Designing a Nanobody Against the Iron Efflux Pump FieF

The target is the ferrous-iron efflux pump FieF from Sporotomaculum syntrophicum.

Target sequence: MVALLIVKEAGDLCRNAFDYLLDSKLTDTEEAKIIAVIEKHGDKFKGFHKLKTRKSGNMRHIDFHITVDPYTTALELHEITGCLKKAMWEEFQNTRVNIHVDPVGEEDQ

Starting nanobody, numbered sequentially along the chain: QVQLVESGGGLVQPGRSLRLSCAASGYTDGFYPMAWYRQAPGKQRELVASIWSTGITNYADSVKGRFTISRDNGKNTVYLQMNSLKPEDTAVYYCNVNGSGYWGQGTQVTVSS

Predicted starting complex, target first:
């Protein structure tokens, strides 16, 4: 009885240790859905990059950058990022979305 | 590193068609929008059409129904089919990738009777 419990606990601990050591990005299917959501709202920004995804327990973390016109107002940015976050929530429950805003750089001049 | 080569421009009469193409290289991301912009003399560069990696497209109101954007993801190439051309379409046409600040030399389109 005790020996079986010890083996189970050691197995659980090893599994948890491997999860912490491995890069746990989302599946290719999940990332394709994320990209489709971003692109569906592409009329509101210039581009996106640096998409990073990971899963920690049952929570999905989605980080990316959008490129916007440098004269975009704070209100417009709030609306754009809120729309993207809401769309991600509708696609994936238990999701934390971080959106970084990069204005088109000085070289655009 | 980044190279954009626009081609297909020319002088045409109103009502005729042109097909522009742009080959892009030096981009490492596999998911980026491609777009056509145009700039007439004395005017700001304006978006004409864009196409995303999933095939979603956007068009300026002035070209809807006349222009069609398409892309070949395997060749990193974007096309603009311009039908029913008007003198107002006269401009230098530029392609753009991922909203970057990099621009090529463009291709001149002149529509004149």
């Amino acid at each position: 009885m005790v020996a079986l419990l010890i083996v189970k606990e050691a197995g659980d601990l090893c599994r948890n240790a491997f999860d912490y050591l491995l890069d746990s990005k989302l599946t290719d299917t999940e990332e394709a859905k994320i990209i489709a959501v971003i692109e569906k709202h592409g009329d509101k920004f210039k581009g996106f990059h640096k998409l990073k995804t990971r899963k920690s327990g049952n929570m999905r973390h989605i980080d990316f950058h959008i490129t916007v016109d440098p004269y975009t107002t704070a209100l417009e940015l709030h609306e754009i990022t809120g729309c993207l976050k809401k769309a991600m929530w509708e696609e994936f429950q238990n999701t934390r979305v971080n959106i970084h805003v990069d204005p088109v750089g000085e070289e655009d001049q | 590193q980044v190279q954009l080569v626009e081609s297909g421009g020319g002088l045409v009469q109103p009502g005729r068609s042109l097909r522009l193409s742009c080959a892009a290289s030096g981009y490492t991301d596999g998911f980026y929008p491609m777009a056509w912009y145009r700039q007439a003399p004395g005017k700001q560069r304006e978006l004409v059409a864009s196409i995303w990696s999933t095939g979603i497209t956007n068009y300026a109101d002035s070209v809807k129904g006349r222009f069609t954007i398409s892309r070949d993801n395997g060749k990193n190439t974007v096309y603009l089919q311009m039908n029913s051309l008007k003198p107002e379409d006269t401009a230098v046409y530029y392609c753009n990738v991922n909203g970057s600040g990099y621009w090529g030399q463009g291709t001149q389109v002149t529509v004149s009777s």

All structures and outcomes described here are computed predictions, and none comes from an experiment.

The first design makes the edit D29F in the binder's CDR1, and it ranks worse than the start. Asp29 has no lasting contact with the target, and with phenylalanine there the complex cannot be modelled reliably. The contacts do not explain the loss.

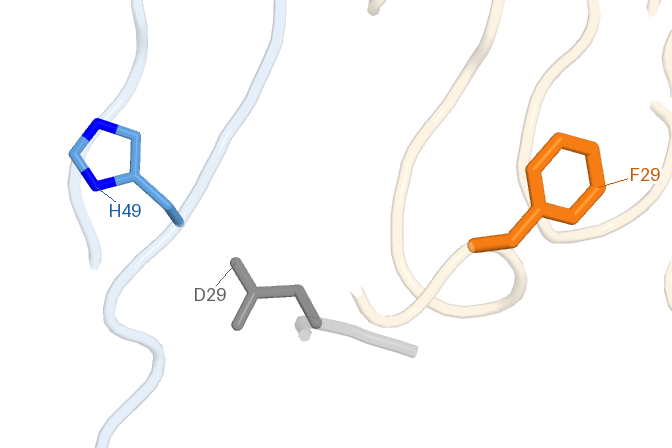
D29F on the earlier pose near target His49, with the old side chain gray, the new one orange and target residues blue. These views use one predicted model apiece and draw its polar contacts as dashes; some don't hold up in repeat predictions, and the text doesn't count them.

D29N+N98F also ranks worse than the start. In CDR3, binder Asn98 makes a hydrogen bond to the backbone of target Phe48, which a phenylalanine side chain cannot do. That may matter, but the new binding position is uncertain and the effect of Asn29 cannot be separated out.

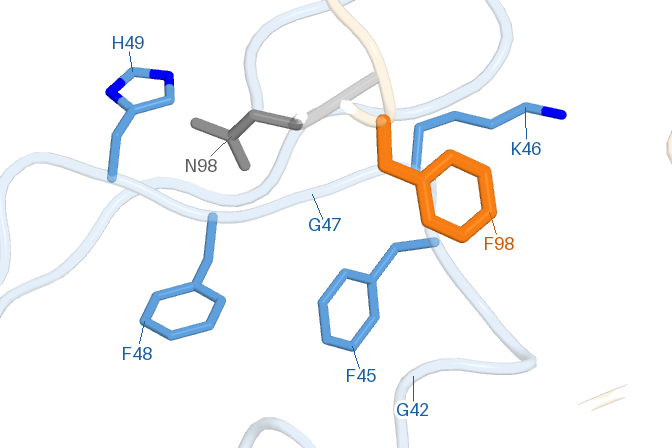
N98F on the earlier pose, beside target Gly42 and Phe45 through His49.

With G30D, the predicted effect is positive, and this design becomes the running best. Neither glycine nor aspartate at this CDR1 position holds a contact with the target. Aspartate adds a negative charge and limits backbone freedom, either of which might help, but no contact accounts for the gain.

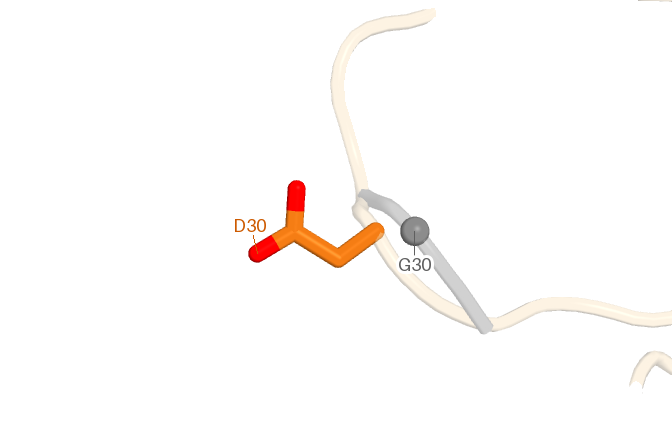
G30D, with no target residue near enough to be drawn.

P33Y+N98R, made on the Asp30 design, is expected to reduce affinity greatly. Binder Pro33 lies against target Gly47, and binder Asn98 bonds to the backbone of the next residue along that strand. Both replacements are much larger, and no dependable complex emerges. Crowding is possible, though neither edit can be singled out.

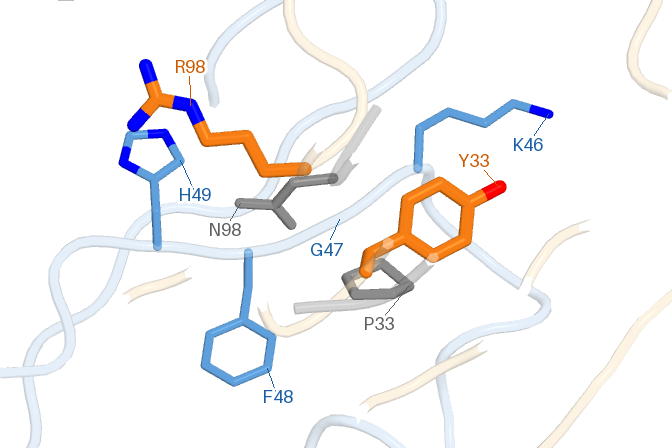
P33Y+N98R beside target Lys46, Gly47, Phe48 and His49.

P33R+N96G+S100R ranks better, and all three edits pass into the running best. Where proline rested on target Gly47, Arg33 lies along target Lys46 and hydrogen-bonds to its backbone. In CDR3, Ser100 only grazed target Val104 and Glu107, whereas Arg100 meets target His49 and forms salt bridges with Glu107 and Asp108. Position 96 stays out of contact.

Binder Tyr32 also settles against target Ile35, Phe48 and His49, while binder Phe31, Ile56 and Asn58 give up contacts with target Ile35, Lys40 and Asp43, respectively. Long, positive side chains plausibly suit the exposed backbone and acidic residues here, but the credit belongs to the edits as a group.

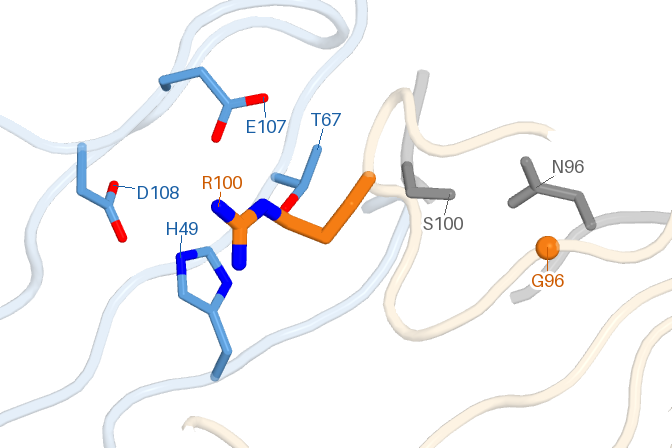
S100R and N96G, with target His49, Thr67, Glu107 and Asp108.

The next design, Y32L+S53H, ranks far worse than the running best. Leucine removes the aromatic ring that binder Tyr32 sets against target Ile35, Phe48 and His49. In CDR2, histidine replaces Ser53, which hydrogen-bonds to target Glu39 through both its backbone and its small hydroxyl side chain. The binder's placement becomes doubtful, and either edit could be responsible.

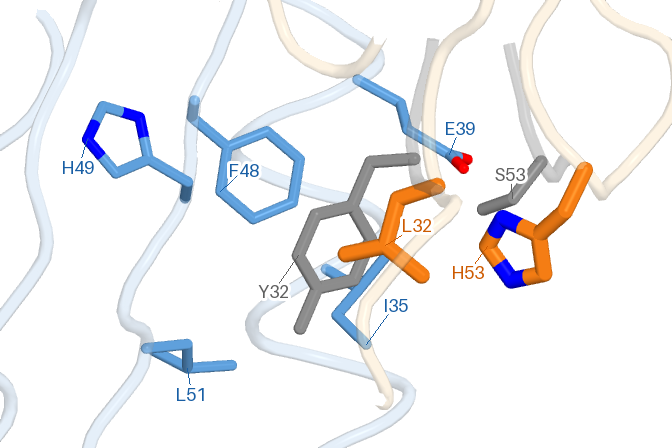
Y32L+S53H among target Ile35, Glu39, Phe48, His49 and Leu51.

For N98R alone, the predicted effect is strongly negative. In the running best, binder Asn98 rests against target Phe48 and its backbone bonds to target Thr67. Arginine yields no trustworthy binding position, perhaps because it is too long for the space or brings positive charge close to target Lys46.

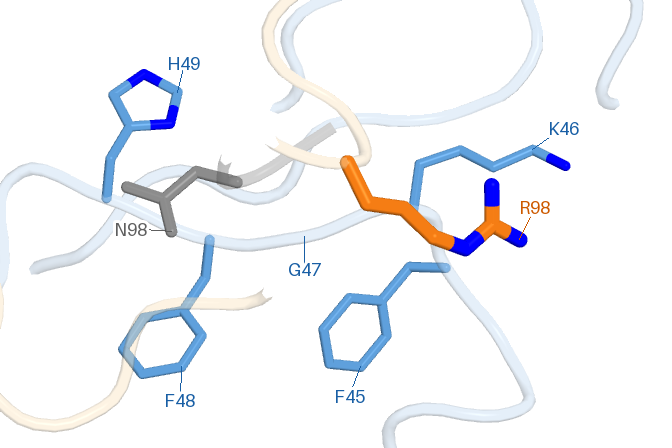
N98R on the earlier pose, beside target Phe45 through His49.

D29E+Y32S ranks worse. Binder Asp29 touches target His49 in the running best, and the longer glutamate does not. Ser32 still meets target Phe48 and adds a hydrogen bond to its backbone, but it cannot reach Ile35 or His49 as tyrosine does. Binder Asn98 also leaves target Phe48, and binder Tyr102 no longer lies against target Glu107. The new hydrogen bond seems a poor exchange for so much buried surface.

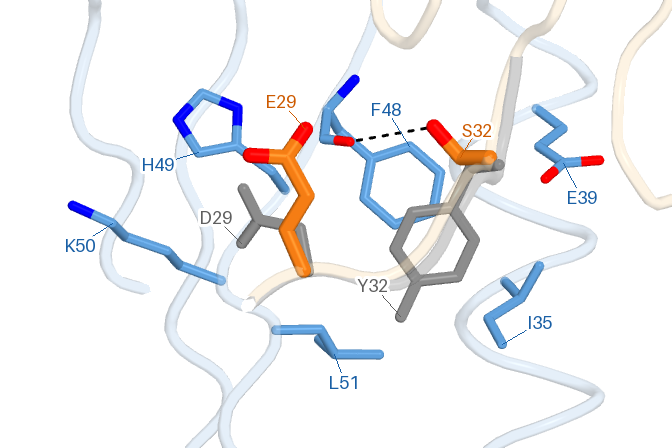
D29E+Y32S with target Ile35, Glu39 and Phe48 through Leu51.

Y32R+Y102I is expected to reduce affinity sharply. Arginine puts a charge where binder Tyr32 meets the nonpolar target residues Ile35 and Phe48. In CDR3, isoleucine lacks the hydroxyl with which Tyr102 can bond to target Glu107. Both changes look unfavorable, but the modelled complex is too uncertain to tell them apart.

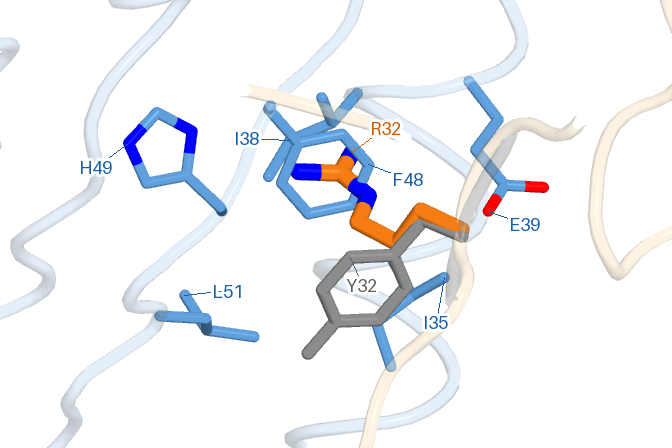
Y32R on the earlier pose, with target Ile35, Ile38, Glu39, Phe48, His49 and Leu51.

On its own, N98F ranks worse than the running best. Binder Phe98 leans on target Lys46 and Asp108, replacing the contacts of asparagine with Phe48 and Thr67. Binder Tyr37 and the Gly99 backbone gain hydrogen bonds to target Asp108, while binder Tyr102 stops resting on Glu107. A wholly nonpolar ring may be ill suited to these charged neighbors, despite the added bonds.

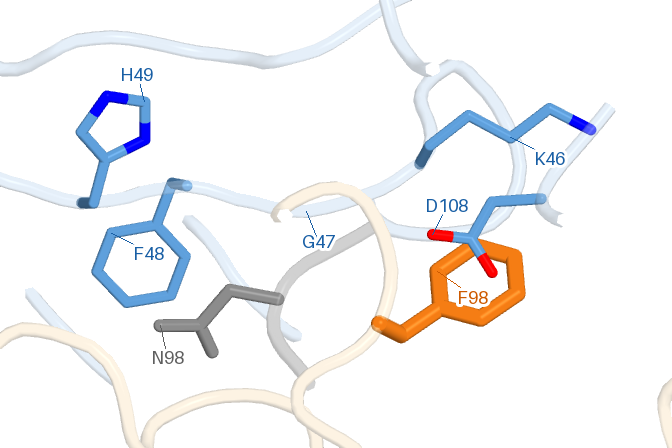
N98F with target Lys46 through His49 and Asp108.

W52N+S53N+G99L has a large negative predicted effect. In CDR2, binder Trp52 spreads across target Glu39, Gly42, Phe45, Gly47 and Phe48, a surface that asparagine is too small to cover. The design also replaces Ser53, a partner of target Glu39, and adds bulk at CDR3 Gly99, which skims target Lys46, Gly47, Thr67 and Val104. No reliable complex results, and any of the edits could contribute.

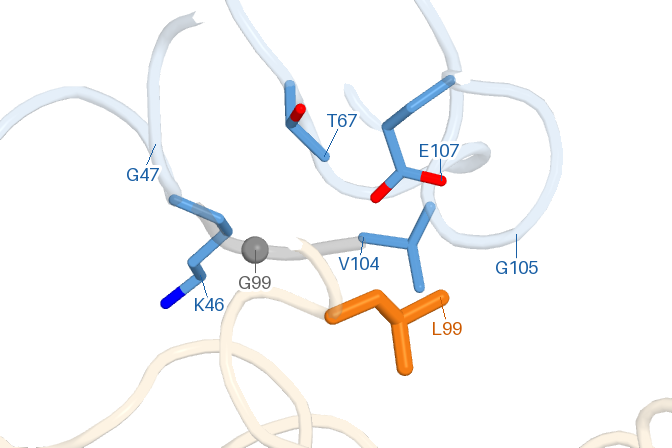
G99L near target Lys46, Gly47, Thr67, Val104, Gly105 and Glu107.

D29K+N98H is expected to enhance affinity, and both edits join the running best. The binder sits differently on the target. Lys29 gives up the contact of aspartate with target His49, while His98 lies against target Lys46 and Gln109 instead of Phe48 and Thr67. Binder Asp30 now reaches target His49 and bonds to the backbone of Lys50, and binder Arg33 adds a bond to the backbone of target Phe45. Binder Tyr32 loses target His49, and Tyr102 no longer rests on Glu107.

Histidine offers a compact, polar ring, which may suit this spot better than phenylalanine or arginine. The gain could equally involve Lys29, since neither edit is made alone.

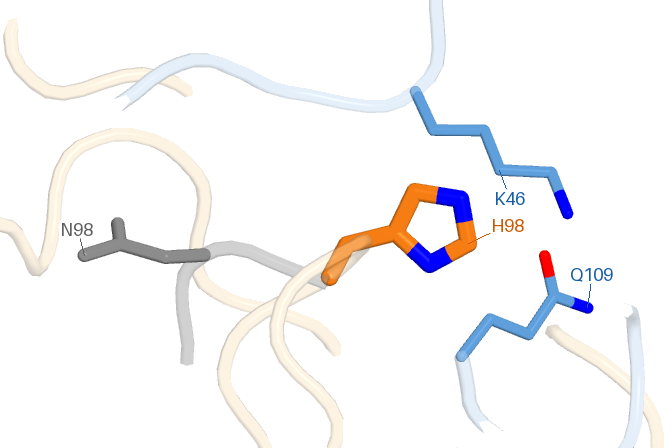
N98H with target Lys46 and Gln109, the old binder laid onto the new pose.

Against this running best, D30K ranks far worse. Lysine keeps neither the contact of binder Asp30 with target His49 nor its bond to the Lys50 backbone. The binder moves, and its Tyr37 and His98 lose contacts with target Gln109. A short, acidic side chain probably suits this site, whereas a positive one may be repelled by target Lys50.

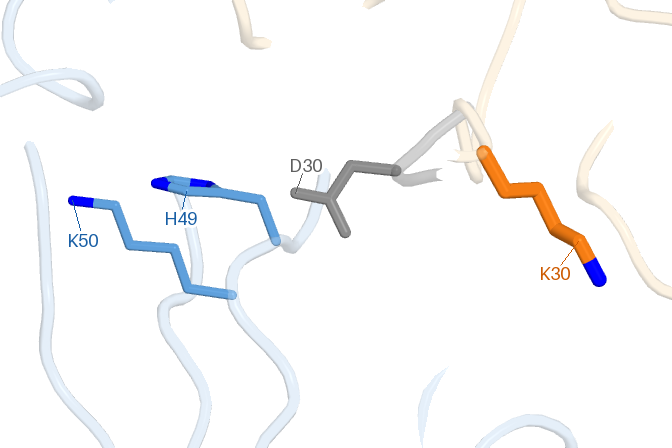
D30K beside target His49 and Lys50.

Y32Q+R33S+G99M is expected to reduce affinity by a wide margin. Glutamine removes the binder's ring from target Ile35 and Phe48, and serine is probably too short to reach the backbone of target Phe45 and Lys46 as Arg33 does. Methionine adds bulk where the Gly99 backbone bonds to target Thr67 and Gln109. The model cannot place this binder securely, so the individual effects are unknown.

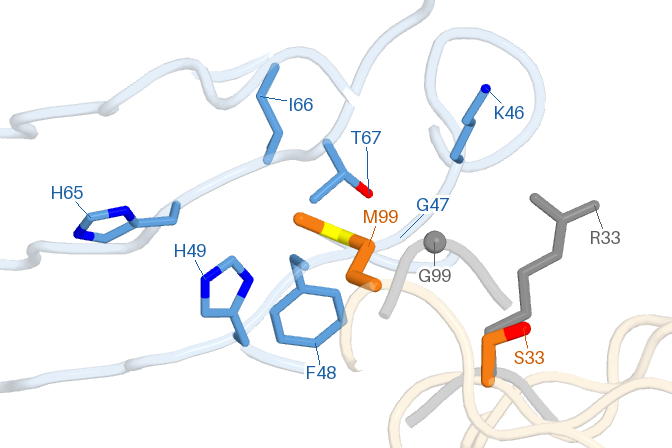
G99M and R33S on the earlier pose, with target Lys46 through His49 and His65 through Thr67.

The predicted effect of W52P is strongly negative. Proline cannot span the surface that binder Trp52 covers, from target Glu39 and Gly42 in the helix across to Phe45, Gly47 and Phe48. It may also distort CDR2. No credible complex remains, which suggests that the tryptophan is an anchor.

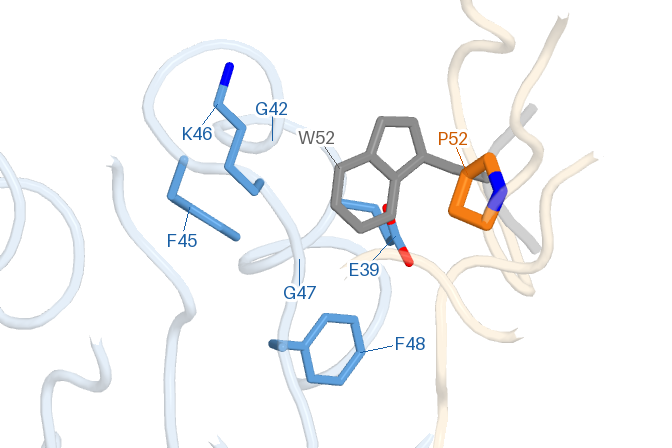
W52P with target Glu39, Gly42 and Phe45 through Phe48.

G99F+G101D ranks far worse. The two CDR3 glycines bind through their backbones, Gly99 to target Thr67 and Gln109, and Gly101 to target Asp108. After the edits these bonds are gone: Phe99 touches only target Lys46, and Asp101 makes no lasting contact. Binder Arg33, Tyr37 and His98 lose contacts with target Phe45, Gln109 and Lys46, respectively. Side chains here probably keep the backbones apart, and target Asp108 may repel the new aspartate.

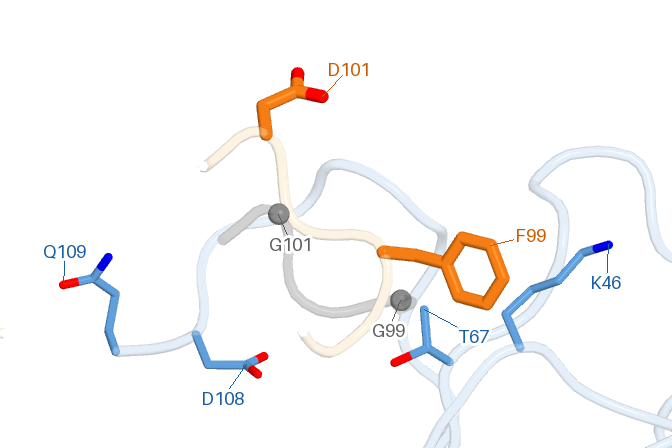
G99F+G101D with target Lys46, Thr67, Asp108 and Gln109.

D30K+Y32F likewise ranks far worse, and its binding position is unresolved. Lysine again replaces the binder aspartate that holds target His49 and Lys50, while phenylalanine keeps the ring that faces target Ile35 and Phe48 but drops its hydroxyl. Because D30K alone is already very unfavorable, this design says little about that hydroxyl.

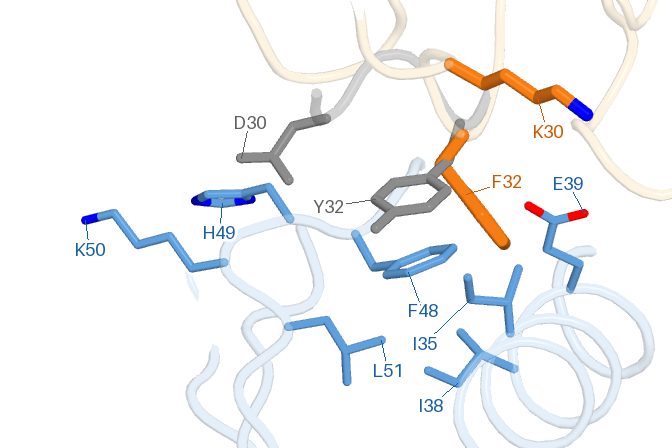
D30K+Y32F on the earlier pose, with target Ile35, Ile38, Glu39 and Phe48 through Leu51.

The best design overall carries D29K+G30D+P33R+N96G+N98H+S100R. It ranks far better than the start, and its interface is predicted with confidence.

Final sequence: QVQLVESGGGLVQPGRSLRLSCAASGYTKDFYRMAWYRQAPGKQRELVASIWSTGITNYADSVKGRFTISRDNGKNTVYLQMNSLKPEDTAVYYCGVHGRGYWGQGTQVTVSS

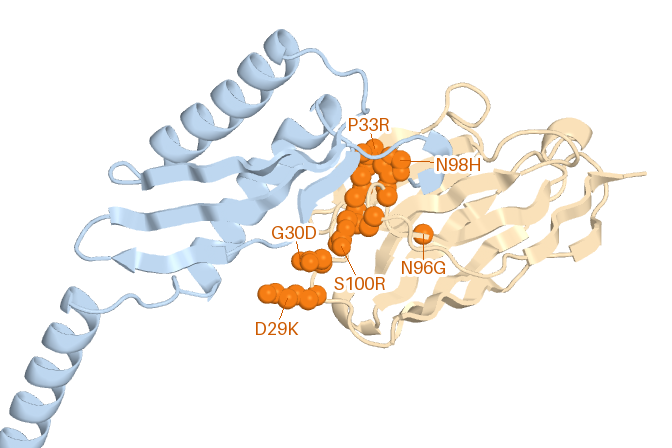
The final complex, with the target pale blue, the binder pale orange and side chains that differ from the start as orange spheres.

Against this target, the predictions favor a binder with a broad aromatic side chain at position 52, covering the surface from target Glu39 to Phe48. Beside it, the small hydroxyl residues Ser53 and Thr54 hydrogen-bond to target Glu39. In CDR1, the favored pattern is an acidic Asp30 at target His49 and Lys50, an aromatic Tyr32 on Ile35 and Phe48, and a long hydrogen-bond donor, Arg33, reaching the backbone of Phe45 and Lys46.

In CDR3, the predictions favor a polar ring, His98, against target Lys46 and Gln109, and glycines at 99 and 101 that let the backbone bond to target Thr67, Asp108 and Gln109. Binder Arg100 lies against target His49, though its earlier salt bridges do not appear in the final interface. The framework residues Tyr37 and Trp103 add contacts at the end of the target chain.

The clearest changes to avoid, each unfavorable in the predictions when made alone, are lysine at 30, proline at 52, arginine or phenylalanine at 98, and phenylalanine at 29. Removing the ring at 32 or adding side chains at 99 and 101 also looks unfavorable, although that evidence comes only from combined edits.